Nanobody VHH against a NUMOD4 domain protein: what does this binding site ask for?

The difficulty with this site is that it wants two kinds of chemistry at once. One part is an oily helix face that rewards buried, water-shunning side chains. Beside it runs a strand whose backbone is open to hydrogen bonds, with charged and polar side chains close by. A binder has to cover the grease without losing its grip on the strand.

The target is a NUMOD4 domain-containing protein from Microbacteriaceae, and the binder is a nanobody. Nobody has measured binding here: structures and outcomes alike are what a structure prediction model computes. Numbering runs sequentially along each chain, not by an antibody scheme.

Target sequence: MERTMNTEVVPLEDGFHRVSTPASGVIGFVREHNGRYEVLRGRVRQATRSEGQYSTMNVALIALTHA

Starting nanobody: QVQLVESGGGSVQAGGSLRLSCAASGSDFKLDSAGWFRQAPGKEREGVAALEIPFNFLYYANSVKGRFTVSLDNAKNTVYLQMNSLKPEDTALYYCAASVSGSTGLLSPGSYDYWGQGTQVTVSA

This is the structural model for those sequences.
């Protein structure tokens, strides 16, 4: 099986999810708040750039990982 | 109408490894997501690891990230949990769970429709 499944997600507090890949380590976060999913690119929560909000977790993860 | 059967539990010493399997069977189903949960005596059931199909995003509790790996063999409809560097605090009854209808919060028990009966993992110091 091809290893297209390398994106790993770790839920944290306050609706944050840390997103990483084996190749790059932590690439960003997805924050769930009020039914919206904000994509936050950056290695640490305090220093991220918002790249939009999405209606589902899956679409947010795709935007973060396949942009 | 989906049946889940876990196997692979047992006793190991700290630092050891175990591989859990969860065979899914039934008529006319397609897995949307699957995951592993655990419950130690006196504690709430907690999500351990899960995957979401078709993109197969992998979810891990922070306490197991880097030690446990969830995977799926689609040909066998079998979900695996490889557990490495086991610690006494990993001791619990481990449950396989699956959904065929979509879900949110993949480490939340409420996201899953089907459950196995559990397999015991005991890690001694």
């Amino acid at each position: 099986m091809e290893r297209t499944m390398n994106t790993e997600v770790v839920p944290l507090e306050d609706g944050f999810h840390r997103v990483s890949t084996p190749a790059s380590g932590v690439i960003g976060f997805v924050r769930e708040h009020n039914g919206r999913y904000e994509v936050l690119r950056g290695r640490v929560r305090q220093a991220t750039r918002s790249e939009g909000q999405y209606s589902t977790m899956n679409v947010a993860l795709i935007a973060l990982t396949h942009a | 109408q989906v049946q889940l059967v876990e196997s692979g539990g047992g006793s190991v010493q700290a630092g050891g490894s175990l591989r859990l399997s969860c065979a899914a069977s039934g008529s006319d189903f397609k897995l949307d997501s699957a995951g592993w949960f655990r419950q130690a005596p006196g504690k709430e059931r907690e999500g351990v690891a899960a995957l979401e199909i078709p993109f197969n995003f992998l979810y891990y509790a922070n306490s197991v990230k880097g030690r446990f790996t969830v995977s799926l063999d689609n040909a066998k409809n079998t979900v695996y949990l490889q557990m490495n560097s086991l610690k006494p605090e990993d001791t619990a009854l481990y449950y396989c769970a699956a959904s065929v209808s979509g879900s949110t919060g993949l480490l939340s028990p409420g996201s899953y429709d089907y459950w196995g009966q559990g397999t015991q993992v005991t890690v001694s110091a």

In the starting model, the nanobody's CDR2 does most of the work. Its Phe57 sits on target Thr7, Leu61 and Ile62, and Phe55 also covers Ile62. Leu58 pairs backbone to backbone with target Thr7 and Val9, while Tyr59 rests on Val9. Glu52 hydrogen-bonds to target Asn58. Nearby, framework Lys65 forms a salt bridge with target Glu8, Asn62 hydrogen-bonds to target Arg18, and CDR3 Leu107 lies against target Pro11.

Round 1 makes three neighboring CDR2 substitutions: Asn56 to Phe, Phe57 to Met and Leu58 to His. Together they are computed to be strongly unfavorable, so the parent sequence stays. Before the change, Asn56 touches target Met5, Phe57 covers the helix and Leu58 pairs with the strand. Afterward the model has no trustworthy placement for any of them. Losing the aromatic ring at 57 may contribute, but the three changes cannot be separated.

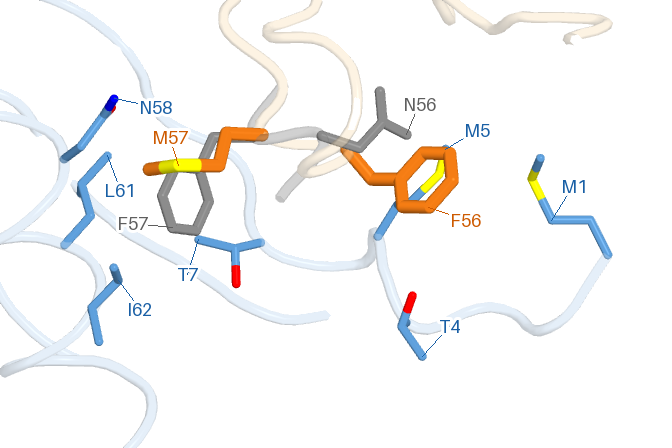
Binder substitutions Phe57 to Met and Asn56 to Phe, laid onto the earlier pose, with old side chains gray, new ones orange and target residues, including Met5, Thr7, Leu61 and Ile62, blue. In every panel, a dashed line is a polar contact in that particular model; only those that persist from model to model count as bonds in the text.

Round 2 combines Glu52 to Ser, Phe57 to Met and, in CDR3, Leu107 to Arg. Predicted affinity falls sharply, and the parent sequence is kept. The old side chains supply a hydrogen bond to target Asn58, the helix packing and a contact with target Pro11; none is reliably placed in the variant. A charged Arg is probably a poor stand-in for an oily Leu beside proline, though the blame may lie elsewhere in the set.

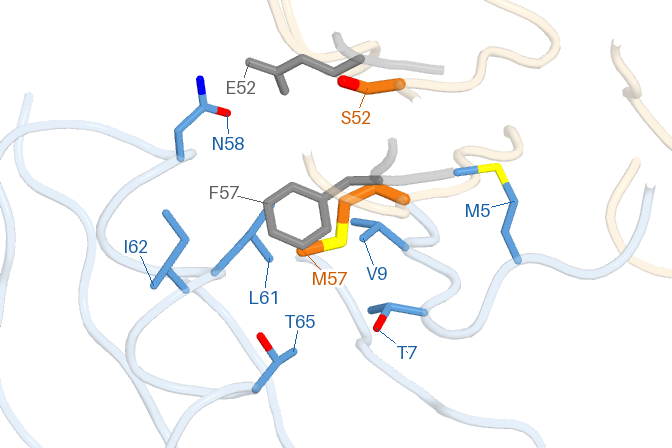
Binder substitutions Phe57 to Met and Glu52 to Ser, near target Thr7, Asn58, Leu61 and Ile62.

Round 3 changes Phe57 to Leu, Leu58 to Ile and Tyr59 to Arg. This set is predicted to impair binding badly, and the parent sequence does not move. Phe57 had been on the helix, Leu58 on the strand and Tyr59 on target Val9, and the model loses confidence in all three. Putting a positive charge where an aromatic ring met a valine is a plausible part of the problem.

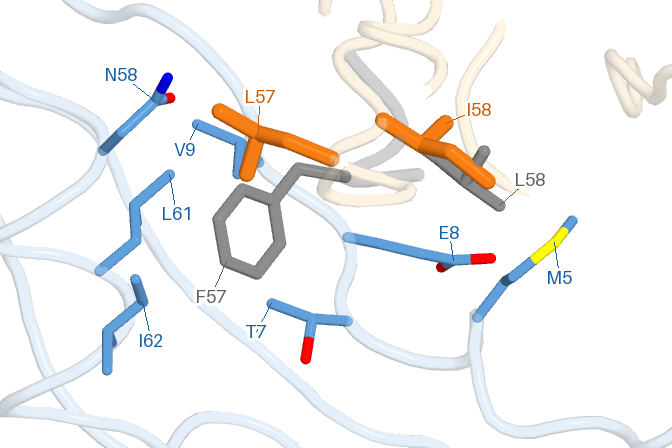
Binder substitutions Phe57 to Leu and Leu58 to Ile, laid onto the earlier pose, near target Thr7, Glu8, Val9, Leu61 and Ile62.

Round 4 tries Asn56 to Val, Phe57 to Tyr and Leu58 to Lys. The combination is computed to be highly unfavorable; the parent sequence remains. Here position 57 stays aromatic, yet the contacts with target Met5, the helix and the strand all become uncertain. Tyr adds a polar group where Phe had none, which may suit the oily helix less well, but Val56 and Lys58 could matter just as much.

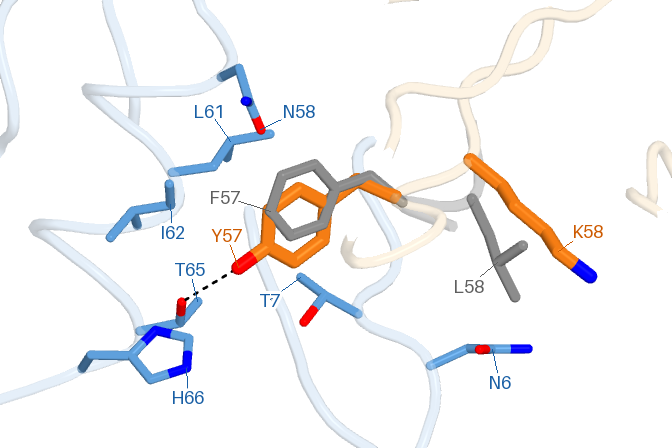
Binder substitutions Phe57 to Tyr and Leu58 to Lys, near target Asn6, Thr7, Asn58, Leu61 and Ile62.

Round 5 spreads out across the loops: Lys30 to Ser in CDR1, Phe55 to Trp in CDR2 and Thr104 to Asn in CDR3. The trio is predicted to boost binding by a large margin, and all three substitutions enter the parent sequence. Position 30 has no steady target contact before or after. Trp55 keeps Phe55's hold on target Ile62 and adds His66. Thr104 touched nothing steadily, whereas the Asn104 side chain hydrogen-bonds to target Tyr37 and to the backbone of Met57. The larger ring and the new polar contacts probably both help, though their shares are unknown. One loss comes along: Asn62 no longer hydrogen-bonds to target Arg18.

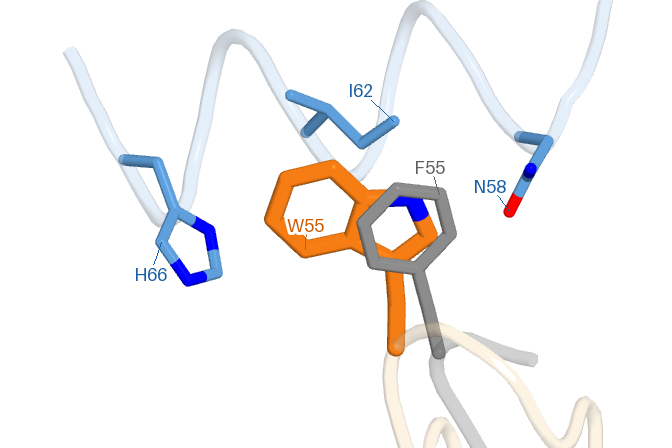
Binder substitution Phe55 to Trp, near target Asn58, Ile62 and His66.

Round 6 takes Glu52 to Leu, Phe57 to Ala and Tyr59 to Leu. Predicted affinity drops steeply, leaving the parent sequence unchanged. Glu52 had packed against target Asn58, Phe57 against the helix and Tyr59 against Val9; no dependable contact replaces them. Ala is far smaller than Phe, so the helix likely loses much of its cover.

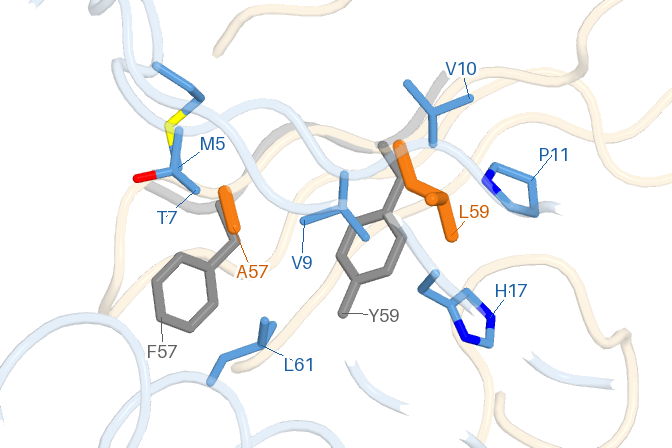
Binder substitutions Phe57 to Ala and Tyr59 to Leu, near target Thr7, Val9, Pro11 and Leu61.

Round 7 leaves Phe57 alone and makes Leu58 to Ile, Tyr59 to His and Leu107 to Gly. Even so, the set is computed to be very unfavorable, and the parent sequence holds. Leu58 had touched target Asn6 and Glu8 while pairing with the strand, Tyr59 had covered Val9 and Leu107 had met Pro11. None of these contacts is confidently modelled now. Gly has no side chain to offer Pro11, which may be one of several costs.

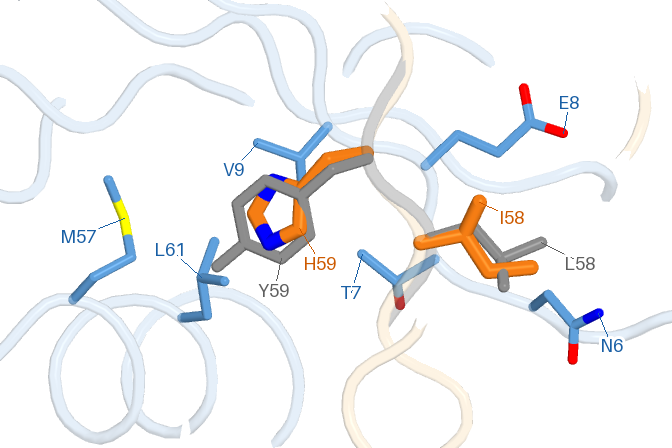
Binder substitutions Leu58 to Ile and Tyr59 to His, laid onto the earlier pose, near target Asn6, Thr7, Glu8 and Val9.

Round 8 substitutes Phe29 to Leu in CDR1, Trp55 to Phe and Asn104 to Thr. These changes are predicted to diminish binding, though less drastically than the earlier failures, and the parent sequence stands. Residue 29 makes no steady contact either way. Phe55 still covers target Ile62 and reaches Asn58, but His66 is dropped. Thr104 only grazes Tyr37 and loses the hydrogen bonds Asn104 had made. Those missing polar contacts are a reasonable explanation, even with Asn62 regaining its bond to target Arg18.

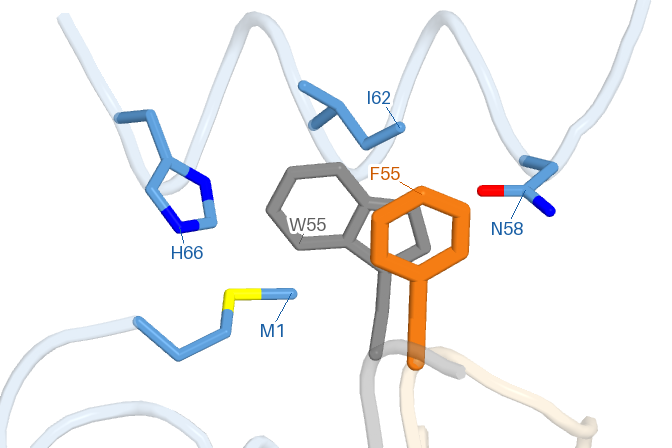
Binder substitution Trp55 to Phe, near target Asn58, Ile62 and His66.

Round 9 brings Phe57 to Arg, Tyr59 to Ser and Leu107 to Phe. Binding is predicted to suffer heavily, so nothing is carried forward. Contacts with the helix, Val9 and Pro11 all lose their confident placement. A charged side chain facing Leu61 and Ile62 is likely unwelcome, but this set does not isolate it.

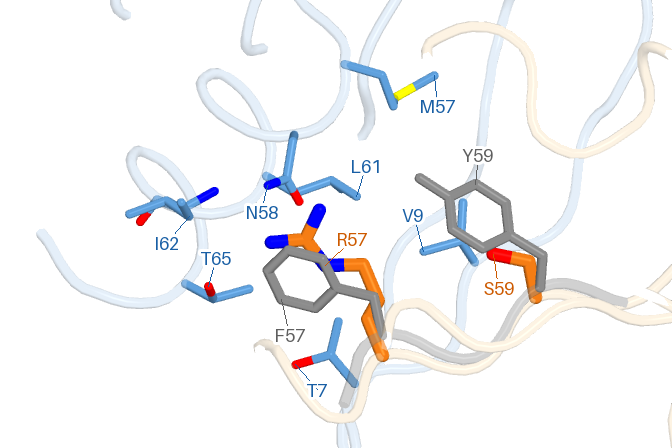
Binder substitutions Phe57 to Arg and Tyr59 to Ser, laid onto the earlier pose, near target Thr7, Val9, Leu61 and Ile62.

Round 10 pairs Asp32 to Tyr in CDR1 with Leu58 to Arg in CDR2. The pair is computed to be severely unfavorable, and the parent sequence is retained. Asp32 had no steady target contact; Leu58 had its backbone bonds to Thr7 and Val9 plus packing on Asn6 and Glu8. Neither new residue is placed with confidence, and the contacts do not show which one causes the trouble.

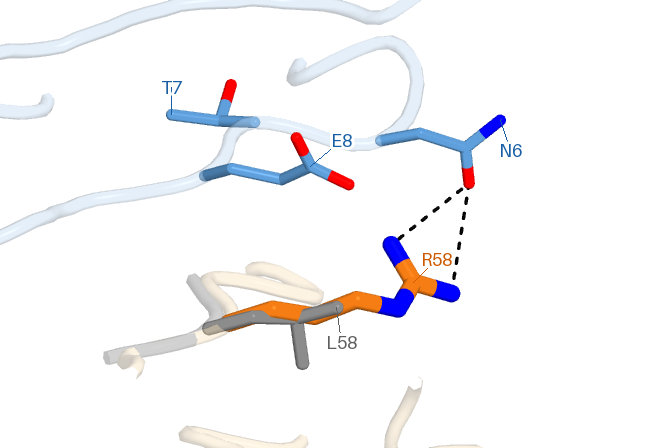
Binder substitution Leu58 to Arg, near target Asn6, Thr7 and Glu8.

Round 11 makes two polar changes in CDR2, Glu52 to Asn and Asn56 to Gln. Predicted affinity rises greatly, and both join the parent sequence. The direct contacts do not explain why: Asn52 meets target Asn58 more weakly than Glu52 did, and Gln56 swaps a hydrogen bond to Asn6 for a faint touch on Thr7. Elsewhere, Asn62 recovers its hydrogen bond to target Arg18 and Asn104 packs on Met57, while Trp55 lets go of His66. The gain may come from this wider resettling.

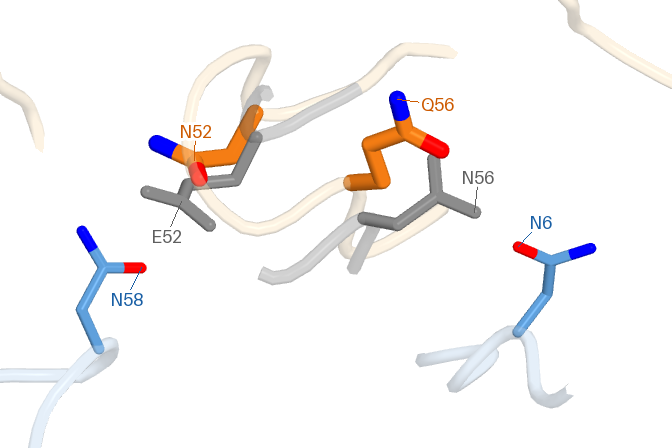
Binder substitutions Asn56 to Gln and Glu52 to Asn, near target Asn6 and Asn58.

Round 12 reverses one of those, Asn52 to Glu, and adds Leu58 to Arg and, in CDR3, Val100 to Arg. The result is predicted to be much poorer, and the parent sequence stays put. Asn52 had barely met target Asn58, Val100 had met nothing steadily, and Leu58 had paired with the strand and packed on Glu8. The variant gives no reliable picture of any of them, so the cause stays open.

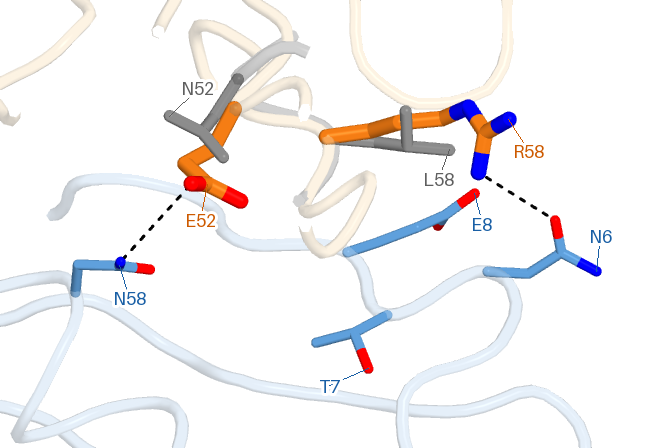
Binder substitutions Leu58 to Arg and Asn52 to Glu, near target Asn6, Thr7, Glu8 and Asn58.

Round 13 installs Phe57 to Tyr, Leu58 to Ile and Tyr59 to Ile. It is computed to be strongly unfavorable, and the parent sequence survives. This time the contacts can be read. Tyr57 hydrogen-bonds to target Asn58 but loses Ile62, Ile58 keeps the backbone pairing, and Ile59 still covers Val9. The nanobody shifts, however, costing Asn62 its bond to Arg18 and Asn104 its packing on Tyr37 and Met57. New local contacts apparently do not repay that disturbance.

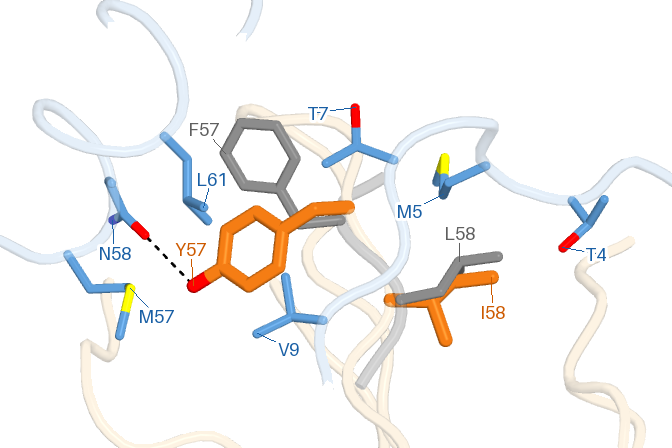
Binder substitutions Phe57 to Tyr and Leu58 to Ile, near target Thr4, Thr7, Val9, Asn58 and Leu61.

Round 14 applies gentler swaps: Phe57 to Leu, Tyr59 to Phe and Leu107 to Ile. Binding is nonetheless predicted to fall a long way, and the parent sequence is untouched. All three stay oily, yet the contacts with the helix, Val9 and Pro11 are no longer confidently modelled. Shape and size may therefore count as well as greasiness.

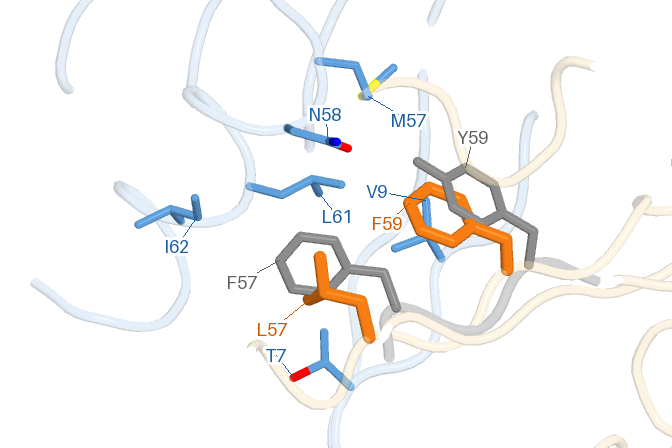
Binder substitutions Phe57 to Leu and Tyr59 to Phe, near target Thr7, Val9, Asn58, Leu61 and Ile62.

Round 15 joins Asn52 to Asp, Trp55 to Tyr and Leu58 to Arg. Predicted affinity declines, without the collapse seen in other rounds, and the parent sequence persists. Asp52 gains a hydrogen bond to target Asn58, Tyr55 touches Asn58 and Ile62, and Arg58 keeps the backbone pairing but gives up Leu58's packing on Glu8. The smaller ring at 55 may cost something; the contacts do not settle it.

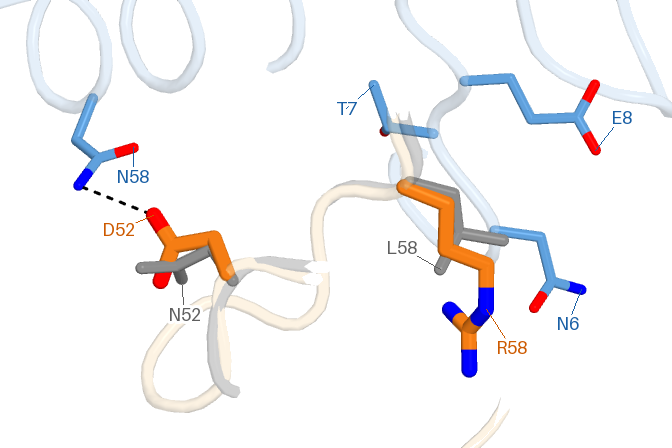
Binder substitutions Leu58 to Arg and Asn52 to Asp, near target Asn6, Thr7, Glu8 and Asn58.

Round 16 introduces Pro54 to Arg, Leu58 to Arg and, in CDR3, Gly102 to Glu. The set is predicted to improve binding, and all three are adopted. Arg54 makes no steady contact. Arg58 again keeps its backbone bonds to target Thr7 and Val9 without the Glu8 packing. Glu102 forms a hydrogen bond to Asn58 where Gly102 had none, and Trp55 now packs on Asn58 too. That added polar contact is a likely contributor, not a proven one.

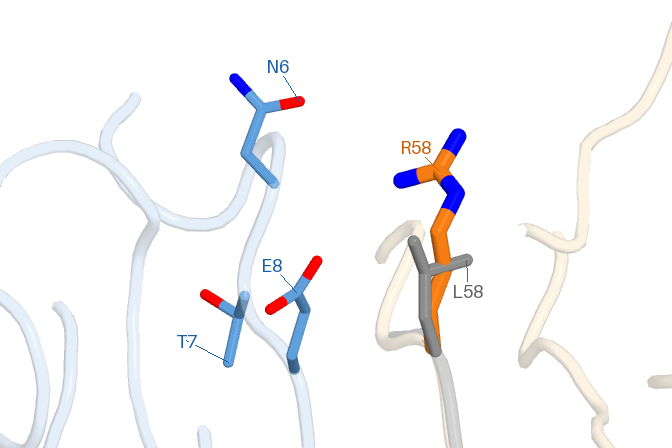
Binder substitution Leu58 to Arg, near target Asn6, Thr7 and Glu8.

This last parent sequence is the best design overall, with a confidently modelled interface and a large predicted gain over the start.

Final nanobody: QVQLVESGGGSVQAGGSLRLSCAASGSDFSLDSAGWFRQAPGKEREGVAALNIRWQFRYYANSVKGRFTVSLDNAKNTVYLQMNSLKPEDTALYYCAASVSESNGLLSPGSYDYWGQGTQVTVSA

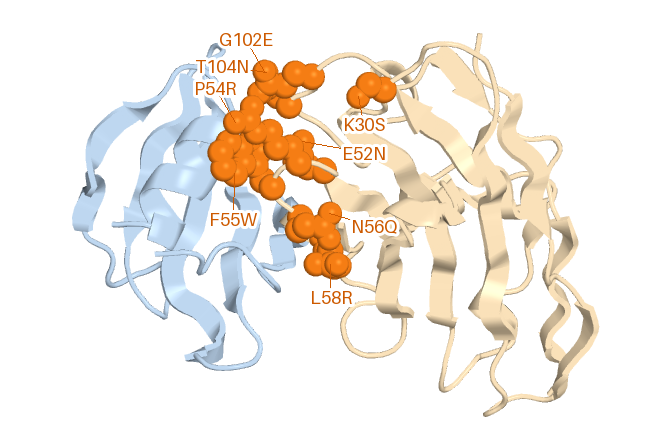
The whole final complex, with the target pale blue, the binder pale orange and the side chains that differ from the start shown as orange spheres.

So what do the predictions favor? On the helix, keep Phe at binder position 57: Met, Leu, Tyr, Ala and Arg all appear only in sets that fare much worse, though always with companions. At 55, a broad Trp over target Ile62 looks best, since the sets carrying Phe or Tyr there after its arrival rank lower. Along the strand, keep Tyr59 on Val9 and Leu107 on Pro11; every set that replaces either one loses heavily, again without isolating the cause.

Position 58 needs its backbone pairing with Thr7 and Val9 more clearly than it needs a particular side chain. Arg there fails in some sets and succeeds in the last, so its value depends on its partners. The polar spots want side chains that can hydrogen-bond: Asn104 for Tyr37 and the Met57 backbone, and Glu102 for Asn58. Asn52 and Gln56 are favored as a pair, for reasons the contacts leave unclear. Framework Tyr60, Asn62 and Lys65 are never varied, but they hold the strand in the final model, with Lys65 matching the charge of Glu8, so they are sensible to leave alone. Above all, avoid disturbing 57 and its neighbors several at a time.